# A minibinder against a galectin

The target was a galectin from Euacanthomorphacea, possibly one domain of the protein.

Target sequence: MADRDPVAADDRKRWDVLQRGGGDQHRKSDGHHGPRSPEQNTQTELSVPFRGHIAGGMQLGKKIIVVGAVDPRPDRFYIGLTCGCGTSRAPPSDVALEIGVRFRDRQVLRRARVSGTWGEIERGVPFFPFIRDQPFKIEICCERSRFRVLVDGQQLFDFYHRVTSLKDIDTLWINGSVSIAKLG

Starting binder, 65 residues: MSEPEDTWEARWDREDRENGLPPAGSDLYSEAEWDRRDEEQVERLEAILGGFGRNLRERLERRRR

Predicted structure:
Amino acid sequence: MADRDPVAADDRKRWDVLQRGGGDQHRKSDGHHGPRSPEQNTQTELSVPFRGHIAGGMQLGKKIIVVGAVDPRPDRFYIGLTCGCGTSRAPPSDVALEIGVRFRDRQVLRRARVSGTWGEIERGVPFFPFIRDQPFKIEICCERSRFRVLVDGQQLFDFYHRVTSLKDIDTLWINGSVSIAKLG
Amino acid sequence: MSEPEDTWEARWDREDRENGLPPAGSDLYSEAEWDRRDEEQVERLEAILGGFGRNLRERLERRRR
């Protein structure tokens, strides 16, 4: 099936960014033309760098799924869950979880930022699952006291919440030596 | 400009440098070294994860085709 098939008219292609309450950029009335509201700029492109809205924010039991592929000659990539979108290139004052994958030394680094201050990096994983030029599926599961992160179905690490107002965690960032096939 | 250091990239670059790592974007390994690292990693994944590691090995071999 055309994963990149432009399910562009399909709400599915607009995953969470389109579901943030303005998922229907169009009014439902007859004769409605597309409004020029800012919601229209949340297009369906899954290009990296990526930033998208998590509708309703994180909540107990919610899972973020990233299906992607590692570049052929990777250096690093990162995935962030943040409170608000910051600027286009900088994280906001509150980052609930930043996952950094660094290929040069096979590290998976995790940290949070609270009120502008970055906490300690956690590292240590039972295995390094990312292989150049290969697909992967990352699941970030929001539990009461922690995120649990799985790669290709295998648990990689837990990260206890530092940002505790889960509903404020409403933005997903992805950048680096990675492409995105599907978000869920 | 004193510090646009709060970008994701600038922060990671500084962290790498402070840990003695080469600059981002450097060619890290030759193709042969990458291949050896891939095989090493798949072997470890098979040892730790069993069938899931075998699936990764099959995907890696398809890349070669």

The site combined strands and loops. The binder's helix 1 lay across target Y78, E98 and W173, beside R76, R102 and R111. A connecting loop passed target R73, D75 and R104, while helices 2 and 3 followed the target's stretch from F127 to P135 and reached D152 and Q154.

All structures were modeled, so every effect on binding is an estimate that no experiment has tested. Each trial made replacements in the best binder so far, called the parent.

## The arginine-rich face and its edges

In trial 1, A24S and L28I left predicted binding about unchanged. The binder's S24 added a hydrogen bond to target D75, which alanine had only grazed. I28 still lay against target R104 but lost leucine's contact with D75, so the two effects may have offset each other. The starting design remained the parent.

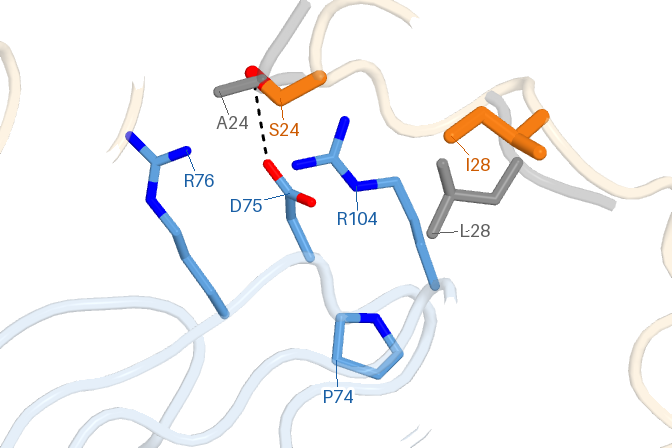
A24S and L28I near target D75, R76 and R104, with old side chains in gray, new ones in orange and target residues in blue. Throughout, dashed lines are the polar contacts of just the one model drawn; the text goes by what most predictions agree on, which may be fewer bonds.

Trial 2 combined R11V, L21I and Q41E, and was a poorer predicted binder. The model could not place it reliably, so only the old contacts offered clues. Binder R11 had paired with target E98, L21 had rested against target R102 and R104, and Q41 had hydrogen-bonded to the backbone of target F128 and F130. Glutamate lacks glutamine's amide donor, a possible cost, but no replacement could be singled out.

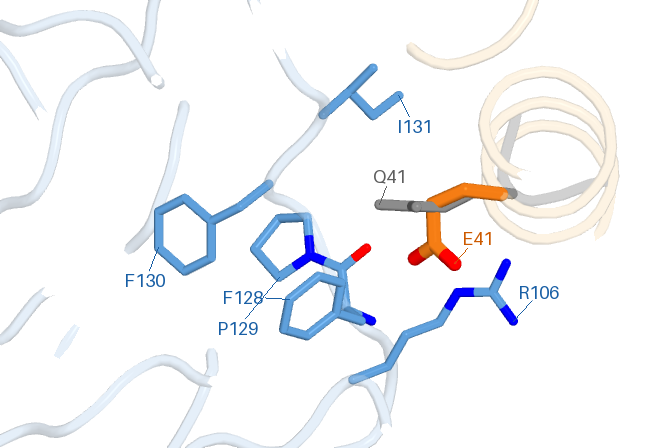
Q41E beside target R106, F128, P129, F130 and I131.

With E9Q, R11L and R59Y, trial 3 made no appreciable difference to predicted binding. Binder Q9 gave up links to target R76 and Y78. L11 lost the salt bridge to target E98, but escaped the like charge of R111 and nestled against P91 and W118. Y59 traded target P135 and D152 for D133 and Q134. New salt bridges, from binder D6 to target R113 and binder E15 to target R102, may have compensated. The parent was kept.

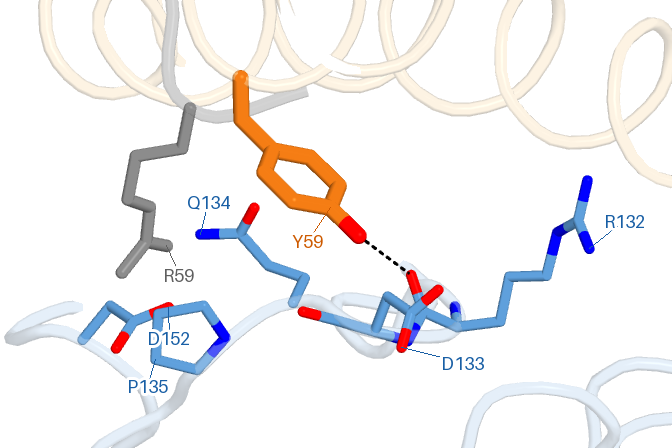
R59Y with target R132, D133, Q134, P135 and D152.

Trial 4, carrying W8Y, L45W and R59Q, was about as likely to bind as the parent, by the model, and was not adopted. The smaller ring of binder Y8 retained target Y78, P91, E98 and W173 but lost T82, A90, V95 and a backbone bond to R89. Binder W45 extended from target F127 to P129 and hydrogen-bonded to the F128 backbone, while Q59 lost its hold on target P135 and D152. Broader contact in helix 2 may have balanced the losses elsewhere.

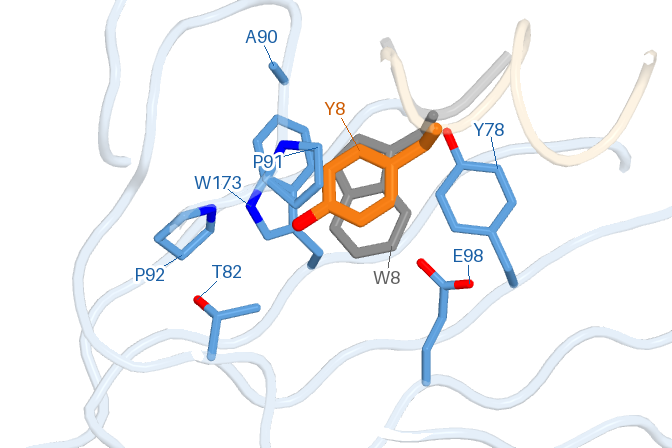
W8Y among target Y78, T82, A90, P91, E98 and W173.

Predicted binding also held steady in trial 5, with D6E, D27S and D35E, so the parent stayed. Binder position 6 only skimmed target A90 and P91 with either acid. S27 lost a salt bridge to target R73, and E35 lost one to target R132. Both arginines had other acidic partners in the parent, including binder E31, which may have made these bridges dispensable.

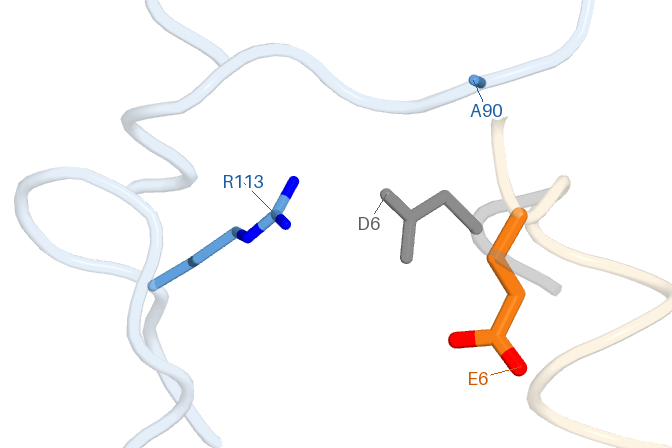
D6E near target A90 and R113.

Trial 6 introduced E15S, A24H and L49T for neither a clear predicted gain nor a loss. Binder S15 exchanged a salt bridge with target R111 for a hydrogen bond to R102. H24 bonded to target D75 and leaned on R76, and T49 kept target F127 but not Q154. As in trial 1, a new bond from position 24 came with no net benefit, and nothing was carried forward.

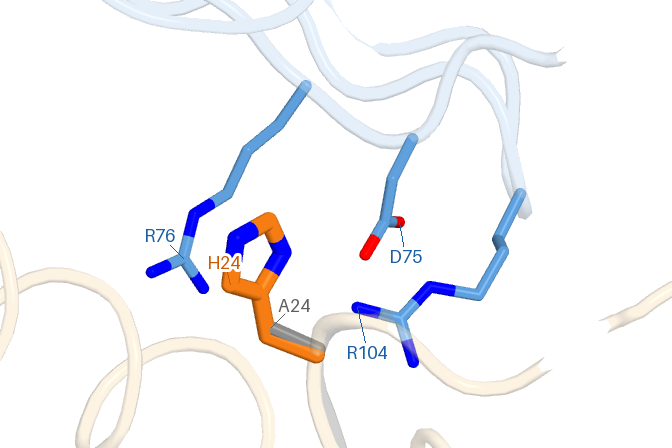
A24H beside target D75, R76 and R104.

## Charged contacts of helices 1 and 3

The N19E and L56K pair of trial 7 was predicted to strengthen binding. Binder N19 had lacked a steady partner, whereas E19 formed salt bridges with target R102 and R123, despite the nearby acid D105. Binder L56 had hardly reached target D152. K56 paired with that aspartate, lay along I131 and Q134, and hydrogen-bonded to Q134 and the P135 backbone. Both replacements brought a complementary charge to an underused position, which probably explained the gain, though their shares were unresolved. This design became the parent.

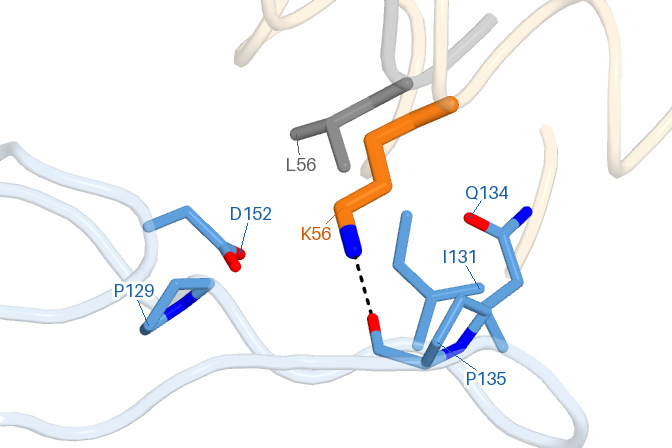
L56K with target P129, I131, Q134, P135 and D152.

In trial 8, R11Q and K56L reduced predicted binding and were discarded. Binder Q11 touched target P91 and hydrogen-bonded to W118, but lost the bridge to E98. Restoring leucine at binder position 56 removed the lysine's salt bridge and hydrogen bonds, leaving only a faint contact with target I131. Because trial 3 had tolerated losing R11, the lysine seemed the likelier source of the loss.

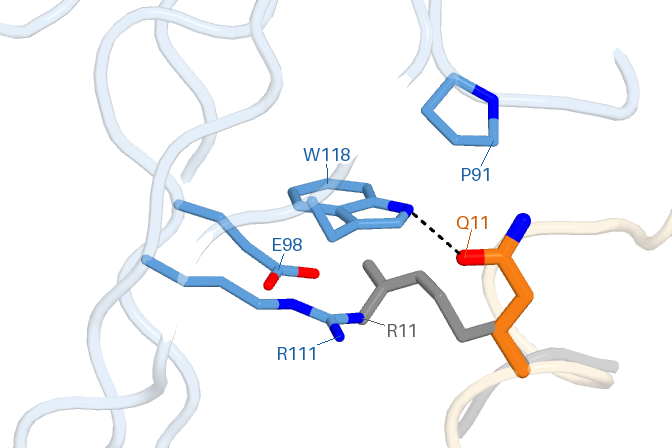
R11Q among target P91, E98, R111 and W118.

Trial 9 brought D6E, D16N and D35A, and gave a better predicted binder that became the next parent. Binder E6 remained peripheral, and A35 gave up the bridge to target R132. Binder D16 had bridged target R76, R102 and R104, whereas neutral N16 rested against R76 and hydrogen-bonded to R102. Nearby, the backbone bond of binder P22 moved from target R104 to R76, and binder L28 gained contact with target D75. These contacts did not readily explain the gain, but more salt bridges were evidently not always favored.

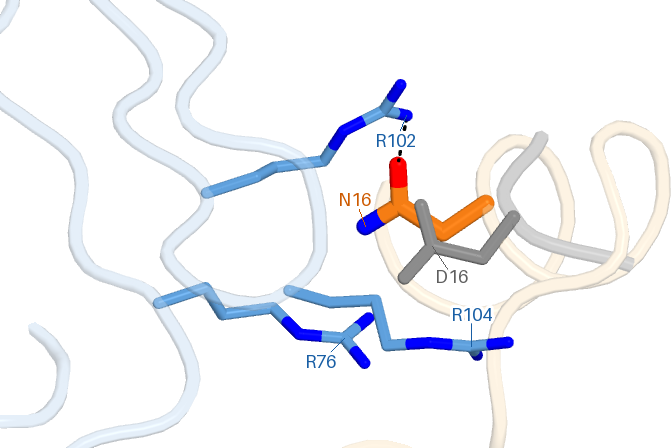
D16N facing target R76, R102 and R104.

E19I with P22V, in trial 10, produced a large predicted loss. Binder I19 touched target I121 but could not pair with R102 or R123. V22 kept the backbone bond to target R76, though without the proline ring that restrains a loop. The binder shifted, and its T7 and W8 lost their contacts with target R89. Either the missing charge or a looser loop could have been responsible, and the parent stood.

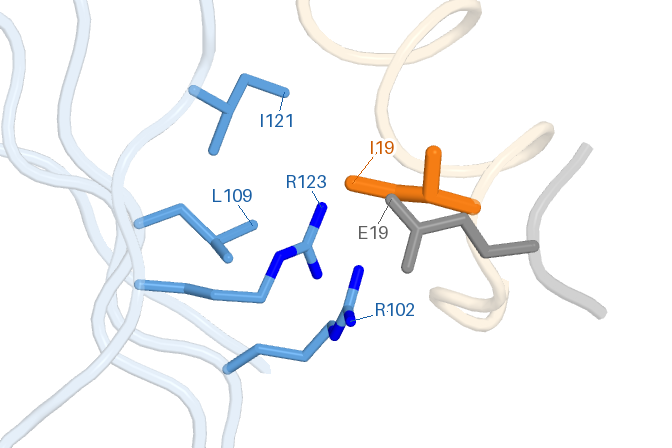
E19I near target R102, L109, I121 and R123.

## Around the target's F127 and R132

Trial 11, with D27L, L45M and L49K, was less likely to bind, by the model, and was set aside. Binder L27 lost the bridge to target R73, although serine there had been tolerated. M45 moved from target F127 toward P129 while keeping I131, and K49 also left F127. The tolerated W45 and T49 had each kept that ring in contact, suggesting that it needed covering, even though binder F52 now reached it.

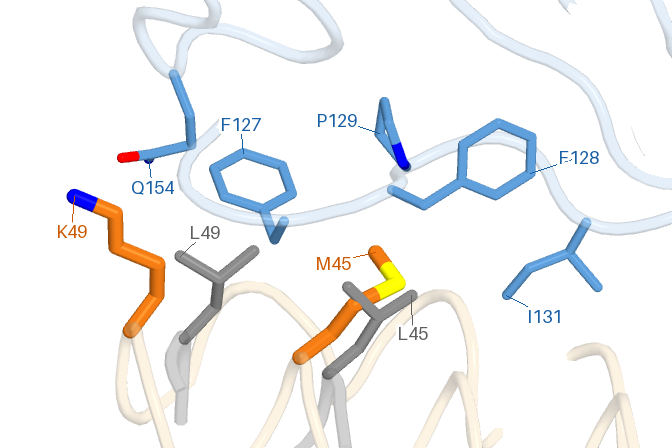
L45M and L49K with target F127, F128, P129, I131 and Q154.

Predicted binding fell sharply in trial 12, with L28V and R63Y. Binder L28 had contacted target D75, F103 and R104, but the shorter valine only brushed R104. Y63 lost arginine's salt bridge to target D133, and binder K56 and R59 lost contacts with target Q134. The loop and helix 3 had both loosened, so the blame could not be divided. Neither replacement was kept.

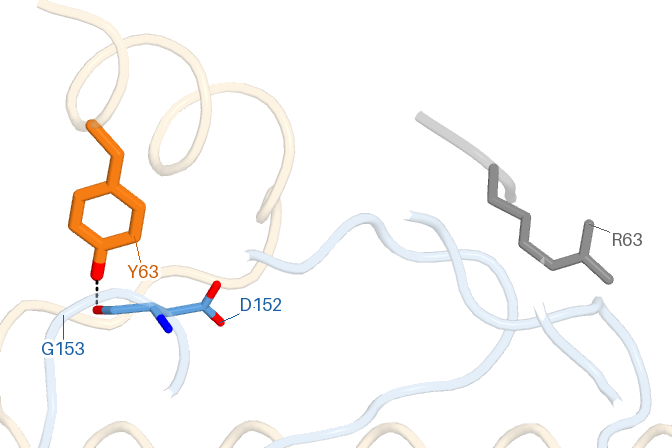
R63Y near target D152 and G153, with the old binder superimposed on the new pose.

Trial 13 made E31I and F52W, which were predicted to weaken binding. Binder E31 had bridged target R73 and R132, and isoleucine could pair with neither. W52 met the same target residues as phenylalanine, D152 and Q154, while binder L28 lost contact with target D75. The missing acid was the more plausible cause, and the parent was retained.

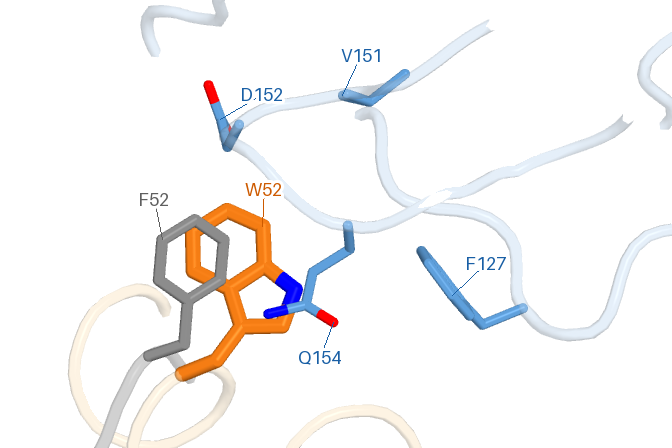
F52W beside target F127, V151, D152 and Q154.

## The loop beside the target's R73 and R104

Y29F and G50P improved predicted binding in trial 14, and both passed into the new parent. Binder F29 kept the backbone bond to target R73 and added contact with R104, whose flat guanidinium group suits an aromatic neighbor. Neither glycine nor proline at binder position 50 had a steady target contact. Proline may have stiffened the start of helix 3, where binder F52 gained contact with target F127, but the two contributions were not separated.

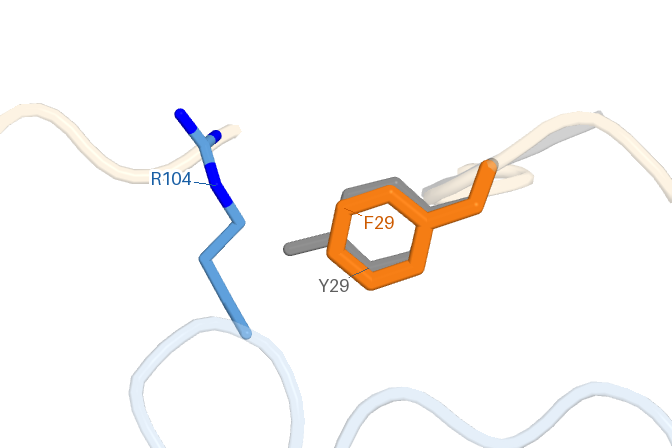
Y29F next to target R104.

Trial 15 combined G25F, E31D and L45S and was a much poorer predicted binder, with no trustworthy placement on the target. In the parent, binder G25 made a backbone bond to target D75, E31 bridged target R73 and R132, and L45 covered target F127. A bulky ring might have crowded the loop, a shorter acid might have fallen short, and serine offered little nonpolar surface. All three were dropped.

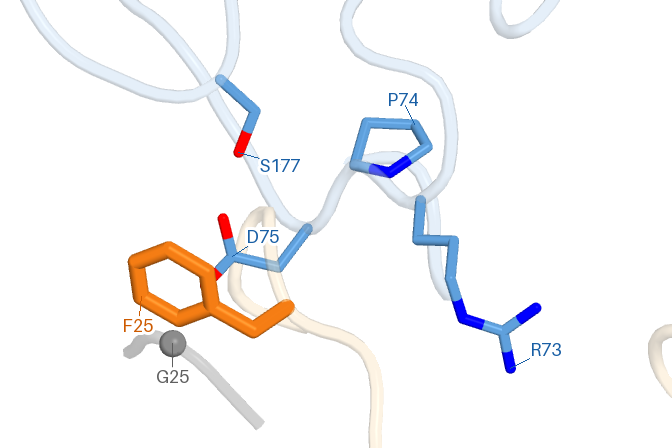
G25F near target R73, P74, D75 and S177, with the variant superimposed on the earlier design's pose.

In trial 16, D13N and F29L brought a predicted loss and were not retained. Binder N13 formed a hydrogen bond to target R76, which aspartate had only grazed in the parent. L29 kept the backbone bond to target R73 but lost R104. Binder L28 also lost target D75 and F103, and binder W8 lost target Y78. This suggested that phenylalanine helped seat the loop, although N13 could have contributed to the loss.

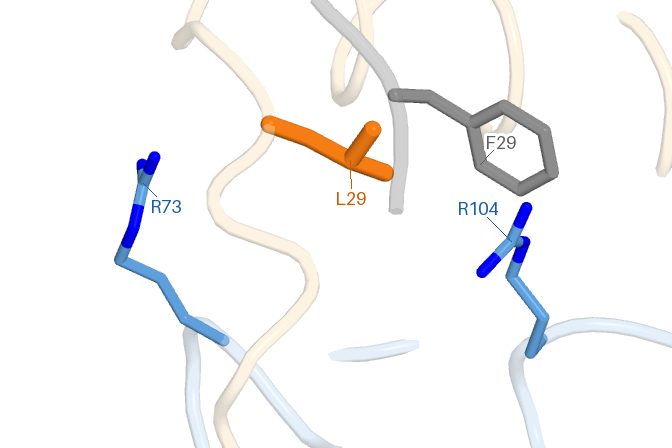
F29L with target R73 and R104.

## The whole interface

The best design came from trial 14 and carried D6E, D16N, N19E, Y29F, D35A, G50P and L56K. It was a far better predicted binder than the start, with a confidently modeled interface.

Final binder sequence: MSEPEETWEARWDRENREEGLPPAGSDLFSEAEWARRDEEQVERLEAILPGFGRNKRERLERRRR

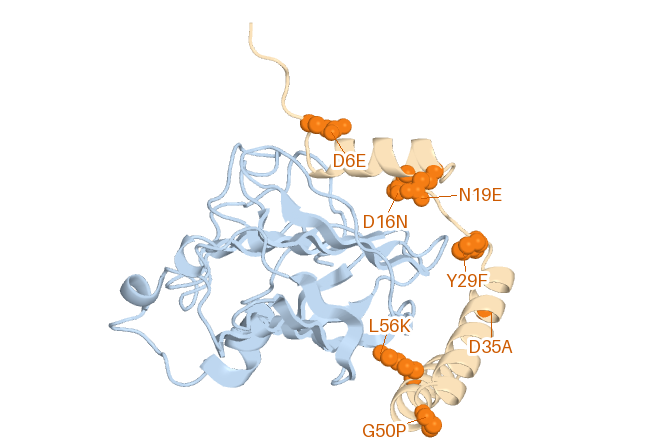
The final complex, with the target in pale blue, the binder in pale orange and side chains that differ from the start as orange spheres.

Since replacements always came in groups, the preferences at single positions remained inferences. The predictions favored an aromatic side chain at binder position 8, against target Y78, P91 and W173, with binder W12 alongside. They favored binder L28 and F29 against target R104, and a sizable nonpolar residue at binder position 45 covering target F127, with binder L49 and F52 nearby. Binder Q41 supplied hydrogen bonds to the target backbone in the same region.

Charge was favored in particular places: binder E19 between target R102 and R123, binder E31 between target R73 and R132, binder K56 at target D152, and binder R63 at target D133. Neutral residues served at binder positions 16 and 35, so not every acid facing an arginine was needed. The predictions argued against removing the favored charges, shrinking binder L28 or L45, placing lysine at binder position 49, and disturbing the binder's loop at P22 or G25.